Designing a minibinder against NATD1

Let me begin with a methionine. It sat in a loop almost at the end of our target, the Rhagoletis protein NATD1, and its flexible, greasy side chain was surrounded by side chains of the starting binder. Neighbouring strands and helices made up the rest of the site.

Here is the target sequence, which may be one domain of the protein: MLSRFYGLAITKIHPTMRMFCVNGSTKLHVQHSLDENQFFVDVGPLRAHLDYEKEGRRMRIVHTEVPSAIEGRGLGKFLAKEALEYAAKNDLNLKVDCEFVQHYINKYEPKYIKLMSE

And here is the starting design, a helical minibinder of 68 residues: MSRKERLILLLQRGRERAKKRGNLYKSYKYFKILQKIKKNPDITAKEIEKKIRYWMSDDPEFMKEINQ

Folding the sequences together gives this model.
């Protein structure tokens, strides 16, 4: 029985997924579900996620949620980073209606402001 | 003061407020609306209000001001 292939549902992992440990031994796996318009990180039974809407070339970042039990690990920042890189790589017209991601852009990545093309 | 002139004034104040608070993204949203007004002098107050509702709904303080 080749059970090692049984759990490879991870094939839904978008090519922009990052497998990096930043300043430590922990690997962070931001996944991107194109079917659900969601970036997410699973930590056991909990999910940190960023939700967006996409219509044609317009992308609206709607909500970011990190369960309190897994806060303080930078998960929201990694979600925002992946979503913004996706928008930039695909030349999308960005609207950010999520306060967390607006703060992330203002503090860490102001270069993404230019993606608001209207 | 006309409705259009009031909206322009409030947009300018909103941009400066956002800029002073270090909110670059919000400041840029105000700037883009003002730039569209400059490029289309015939734009109506109603059209400006539509852009405001689309882009500035995340600023309830500002939305309250424009409804006064």
């Amino acid at each position: 029985m080749l059970s090692r292939f049984y759990g490879l549902a991870i094939t839904k992992i978008h090519p922009t997924m990052r497998m990096f440990c930043v300043n430590g031994s922990t690997k962070l796996h931001v996944q991107h579900s194109l079917d659900e318009n969601q970036f997410f990180v699973d930590v056991g039974p909990l999910r940190a996620h960023l939700d967006y809407e996409k219509e044609g070339r317009r992308m609206r970042i709607v909500h970011t949620e990190v369960p309190s039990a897994i806060e303080g690990r930078g998960l929201g920042k990694f979600l925002a980073k992946e979503a913004l890189e996706y928008a930039a790589k695909n030349d999308l017209n960005l609207k950010v209606d999520c306060e967390f991601v607006q703060h992330y852009i203002n503090k860490y990545e102001p270069k993404y402001i230019k993606l608001m093309s209207e | 003061m006309s409705r259009k002139e009031r909206l322009i004034l409030l947009l300018q104040r909103g941009r400066e407020r956002a800029k002073k608070r270090g909110n670059l993204y919000k400041s840029y949203k105000y700037f883009k609306i003002l730039q569209k007004i400059k490029k289309n002098p015939d734009i109506t107050a109603k059209e400006i209000e539509k852009k405001i509702r689309y882009w500035m709904s995340d600023d309830p303080e500002f939305m309250k001001e424009i409804n006064q």

Every structure and every verdict on binding that follows came from prediction, and none was measured. A script chose the mutations and applied them to the best design so far, which I will call the parent.

1. We began with N23D, in the loop just before the binder's second helix, where Asn23 made a hydrogen bond to the target's Asn106. The calculation favored the mutation, and this design became the parent. Aspartate kept the same hydrogen bond, so the contacts alone did not explain the gain. Perhaps its negative charge suited the start of the helix, where backbone amides lack partners, while its similar shape preserved the reach to the target.

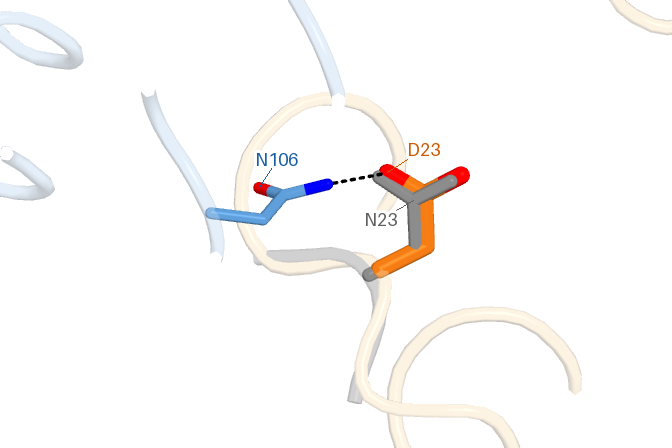
N23D beside the target's Asn106, with the old side chain in gray, the new one in orange and target residues in blue. The close-ups each come from a single predicted structure, whose polar contacts are dashed; the text follows the consensus of the predictions, so the two can differ.

2. W55L took us to the binder's third helix, where Trp55 lay against Lys95, Met116 and Glu118 of the target. This design scored below the parent and was set aside. It gave no reliable bound arrangement, so there were no new contacts to read. Leucine is hydrophobic but much smaller, and it probably could not span the target's strand and tail as the broad indole ring had.

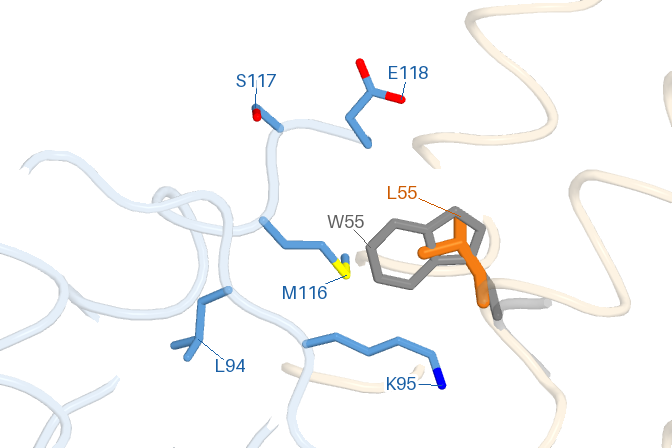
W55L, with the target's Leu94, Lys95, Met116, Ser117 and Glu118.

3. I66V shortened a side chain in the binder's fourth helix, where Ile66 had no lasting contact with the target. The mutation was predicted to stabilize the complex, and it was carried forward. Valine made no lasting contact either. An effect on the binder's own packing was possible, but the interface offered no explanation.

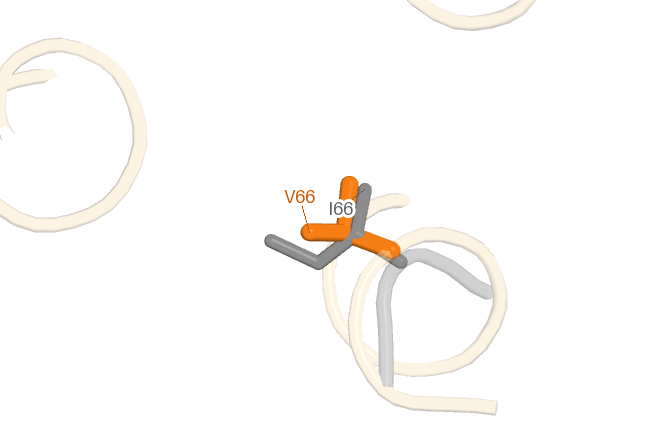
I66V, with no target residue near enough to be drawn.

4. Next, K19L in the binder's first helix was paired with S57N in the loop after its third. Neither Lys19 nor Ser57 had touched the target consistently. The pair was disfavored by the calculation, and the parent stayed. The binder's Asn57 formed a hydrogen bond to the target's Lys95 and Leu19 found no partner, while the binder's Lys26 lost a hydrogen bond to the target's Gln102. This design alone could not tell us which mutation was responsible.

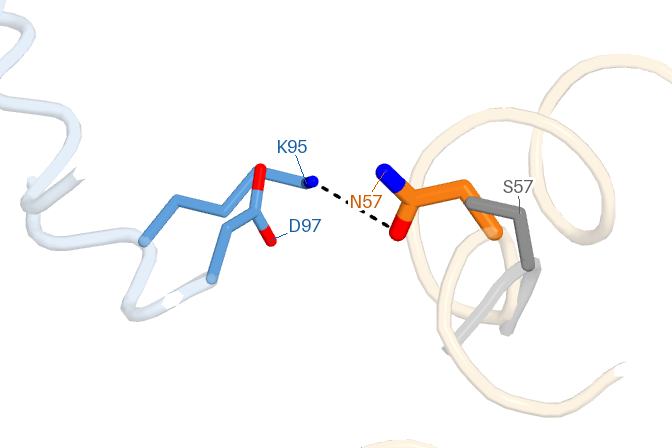
S57N, with the target's Lys95 and Asp97.

5. W55D put an aspartate in place of the binder tryptophan that rested on the target's Lys95, Met116 and Glu118. It was predicted to destabilize the complex and was not kept. Asp55 only grazed the target's Lys95. You might have expected an acid to pair with that lysine, but any attraction apparently fell short of replacing the ring. Together with the leucine result, this suggested a need for a large packing surface.

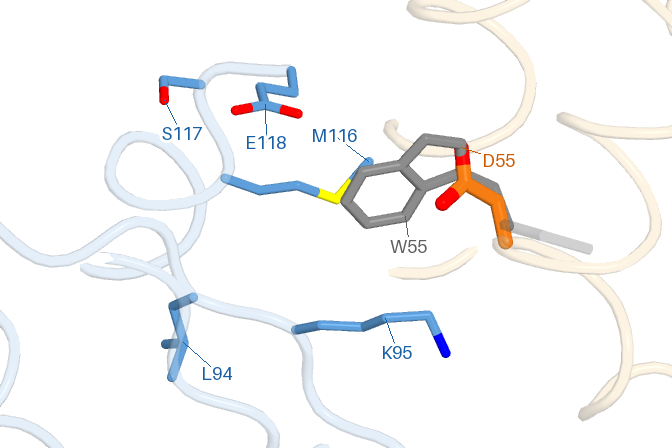
W55D among the target's Leu94, Lys95, Met116, Ser117 and Glu118.

6. In the binder's second helix, K29M replaced a lysine that leaned on the target's Met116. The design scored far below the parent and was dropped. The binder could no longer be placed with confidence. Methionine against methionine sounds reasonable, so the lysine's charge may have mattered, perhaps by keeping this face of the helix suitably polar, but there were no contacts to confirm that.

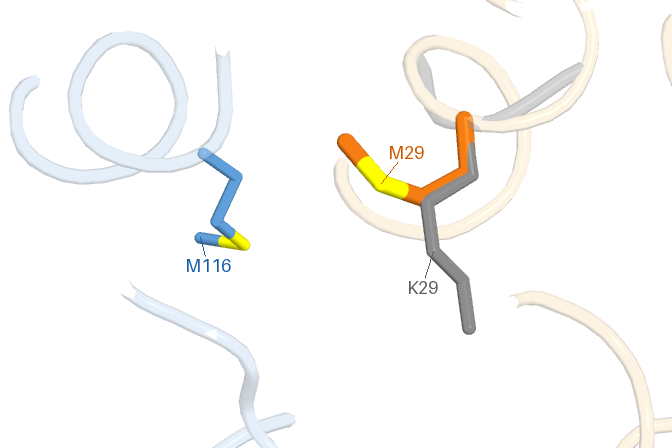
K29M next to the target's Met116.

7. Y28M and K51R came together. In the binder's second helix, Tyr28 packed against the target's Ile113 and Met116, while Lys51 in the third had no regular partner. The calculation favored the pair, and both entered the parent. Met28 covered the same hydrophobic patch, and Arg51 lay along the target's Glu118 and formed a salt bridge with it. The binder's Tyr54 now also packed against that glutamate, and Trp55 hydrogen-bonded to it and touched the target's Ser117, although the bond from binder Lys26 to target Gln102 was lost. Arginine's longer reach may have helped gather in the target's tail, but neither mutation was tested alone.

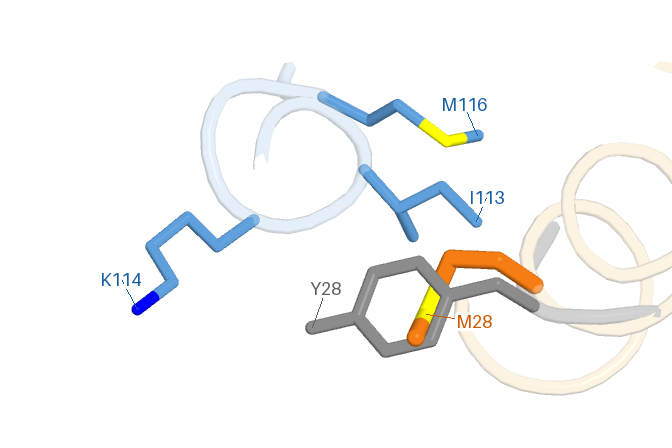
Y28M, with the target's Ile113, Lys114 and Met116.

8. S57N was then made by itself, at the binder loop position where serine had no persistent contact. This design scored above the parent and replaced it. Asn57 again hydrogen-bonded to the target's Lys95, plausibly because its amide reached farther than the serine hydroxyl. That cast suspicion on K19L in design 4, though the parent had changed in between, so the comparison was imperfect.

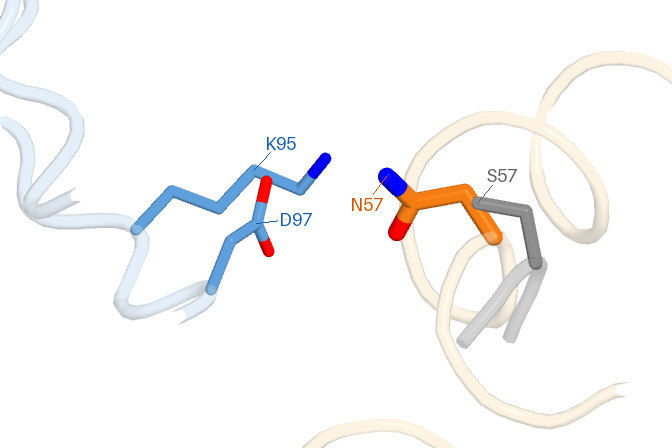
S57N near the target's Lys95 and Asp97.

9. One step along that loop came D58V. The binder's Asp58 hydrogen-bonded to the target's Gln102, but it also sat near the target's Asp97, another negative charge. The mutation was strongly disfavored, and aspartate stayed. No trustworthy model of the complex emerged. Removing a repulsion was evidently not enough, and my guess is that a branched, hydrophobic side chain disturbed a loop whose shape depended on the aspartate.

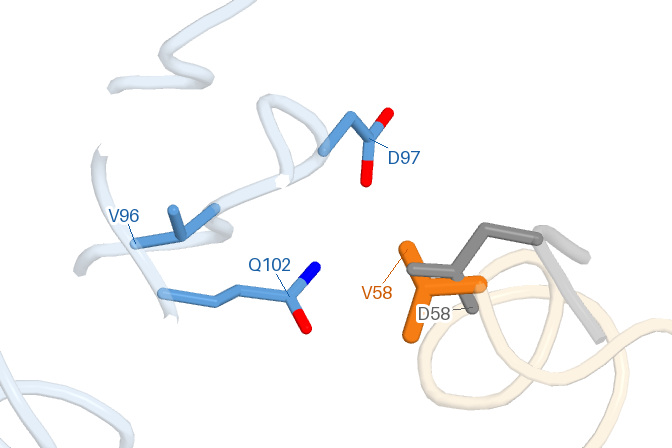
D58V, with the target's Val96, Asp97 and Gln102.

10. With D23S we returned to the binder aspartate that hydrogen-bonded to the target's Asn106. This was predicted to destabilize the complex greatly, so the parent kept Asp23. Serine hardly reached the asparagine, and added packing, of binder Leu24 on target Pro110 and binder Tyr25 on target Ile113, did not compensate. Since both asparagine and aspartate had made the bond, serine was probably just too short.

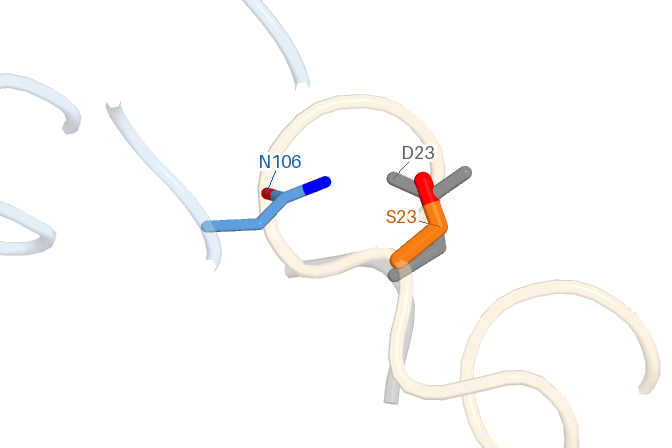
D23S beside the target's Asn106.

11. This design combined K32W and W55H. The binder's Lys32, in the second helix, packed against the target's Met116 and hydrogen-bonded to its backbone. Trp55 covered the target's Lys95, Met116, Ser117 and Glu118, with a hydrogen bond to the glutamate. The pair scored far below the parent and was discarded. The prediction did not settle on a binding position. Both mutations altered residues holding the target's tail, one adding bulk and one shrinking a ring, so either or both could have been at fault.

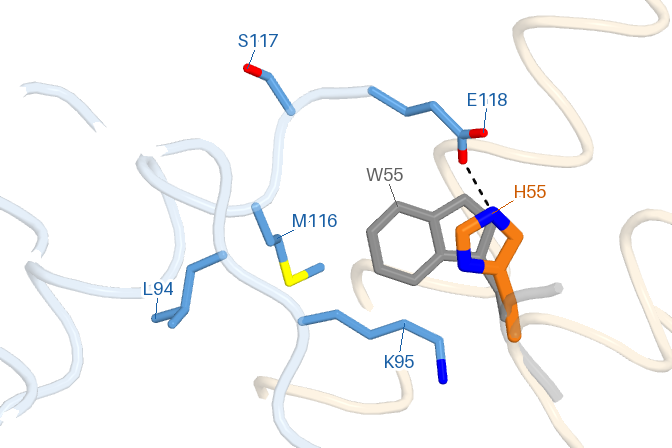
W55H, with the target's Leu94, Lys95, Met116, Ser117 and Glu118.

12. A18N changed an alanine in the binder's first helix that had no sustained contact with the target. It was predicted to stabilize the complex and joined the parent. Asn18 also stayed out of the interface, but other contacts shifted. The binder's Leu24 and Tyr25 gained packing on the target's Pro110 and Ile113, respectively, and binder Lys26 gained a salt bridge to target Glu99, while binder Asp58 lost its bond to target Gln102. The benefit was presumably indirect, perhaps a reseating of the second helix.

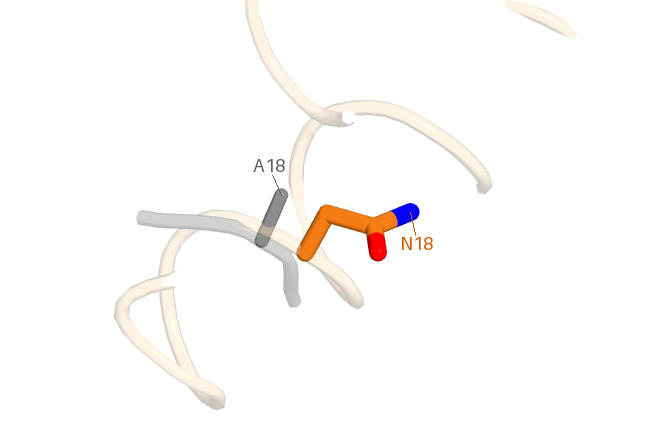
A18N, with no target residue close enough to appear.

13. Y25W and Y54Q changed two binder tyrosines at once. Tyr25, in the second helix, nestled among the target's Val96, Gln102, Ile113 and Met116, hydrogen-bonding to the Val96 backbone and, through its own backbone, to Asn106. Tyr54, in the third, lay against the target's Lys95 and Glu118 and made a backbone hydrogen bond to the lysine. The calculation strongly disfavored this design, and both tyrosines stayed. There was no dependable structure to inspect. Tryptophan lacks the hydroxyl and may have crowded the pocket, while glutamine gave up an aromatic surface, but the two effects could not be separated.

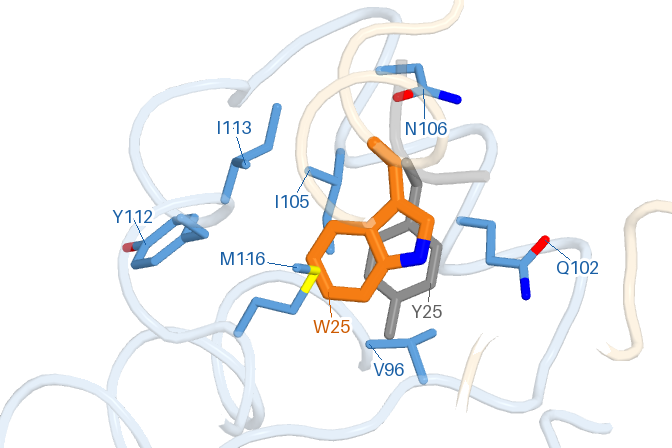
Y25W amid the target's Val96, Gln102, Ile105, Asn106, Tyr112, Ile113 and Met116.

14. R51Q put a neutral amide in the binder's third helix, where Arg51 had packed against the target's Glu118 in a salt bridge. The design scored far below the parent, which was retained. Gln51 still hydrogen-bonded to the glutamate, but the charge pairing was gone, and the binder's Trp55 lost both its packing and its hydrogen bond there. The arginine seemed to hold the target's terminal residue where other binder side chains could use it.

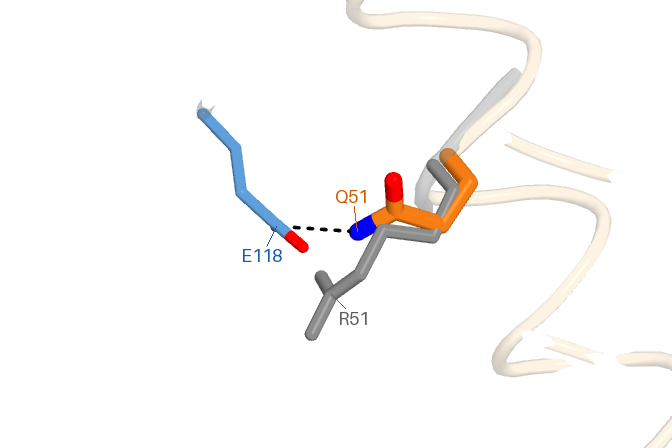
R51Q next to the target's Glu118.

15. K26D reversed a charge in the binder's second helix. Lys26 had formed a salt bridge with the target's Glu99 and a hydrogen bond with its Gln102. A large destabilization was predicted, and the mutation was rejected. Asp26 merely brushed the glutamine, and the binder's Leu24 came away from the target's Pro110. A short acid probably lacked both the reach and the charge to engage this part of the target helix.

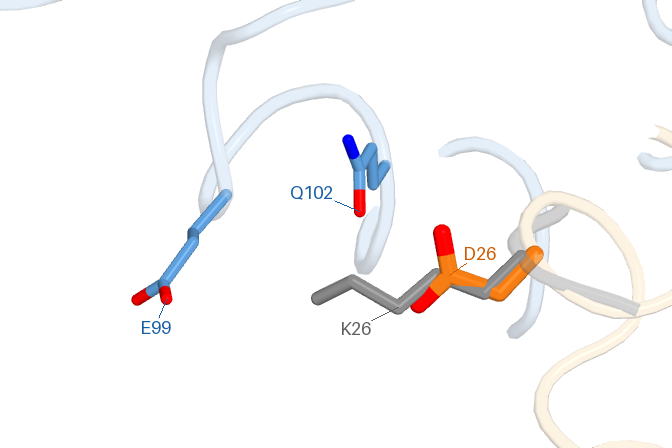
K26D, with the target's Glu99 and Gln102.

16. D58K reversed a charge in the other direction, at the binder loop aspartate that lay close to the target's Asp97. It was heavily disfavored by the calculation, and the parent stood. Lys58 packed against Asp97 without forming a salt bridge. Meanwhile the target's Glu118 gained a salt bridge to binder Lys36, but lost its packing with binder Arg51 and Tyr54 and its hydrogen bond with Trp55. As with valine, removing the aspartate may have reshaped the loop, here unsettling the neighbouring helix's hold on the tail.

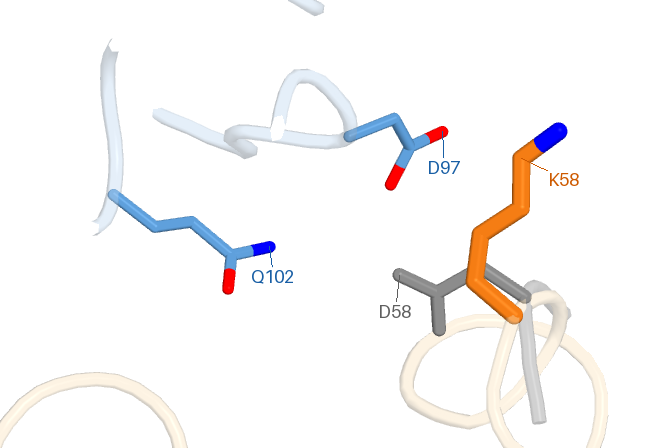
D58K, with the target's Asp97 and Gln102.

The best design overall was therefore design 12, which carried A18N, N23D, Y28M, K51R, S57N and I66V. It scored far above the starting design, and its interface was predicted with confidence.

Here is its sequence: MSRKERLILLLQRGRERNKKRGDLYKSMKYFKILQKIKKNPDITAKEIEKRIRYWMNDDPEFMKEVNQ

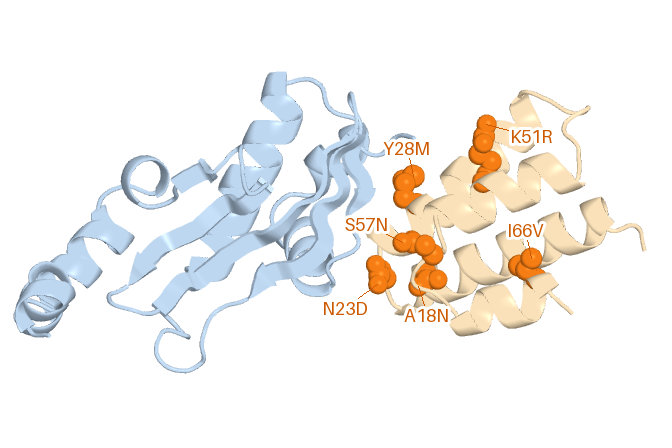
The whole final complex, with the target in pale blue, the binder in pale orange and the side chains that differ from the start as orange spheres.

So what did this target want from a binder? Along the binder's second helix, the predictions favored a hydrophobic centre with polar edges. Tyr25 sat between the target's Val96 and Met116 and bonded to the strand backbone, while Leu24 and Met28 together covered the target's Pro110, Ile113 and Met116. Around them, the favored binder had an aspartate at 23 to reach target Asn106, a lysine at 26 for target Glu99 and Gln102, and a lysine at 32 for the backbone of target Met116.

Along the third helix, the predictions favored arginine at 51 to pair with the target's Glu118, and broad aromatic rings at 54 and 55 to span from its Lys95 to its tail. In the following loop, asparagine at 57 supplied hydrogen bonds to the target's Lys95 and Asp97. The case for binder positions 25, 28, 32 and 54 was less direct, because they were only mutated in pairs.

What the predictions advised against in the binder was shrinking Trp55, shortening Asp23, neutralizing Arg51 or making position 26 acidic. They also disfavored methionine for Lys29 and valine or lysine for Asp58, even though each looked like a sensible match for the nearest target residue.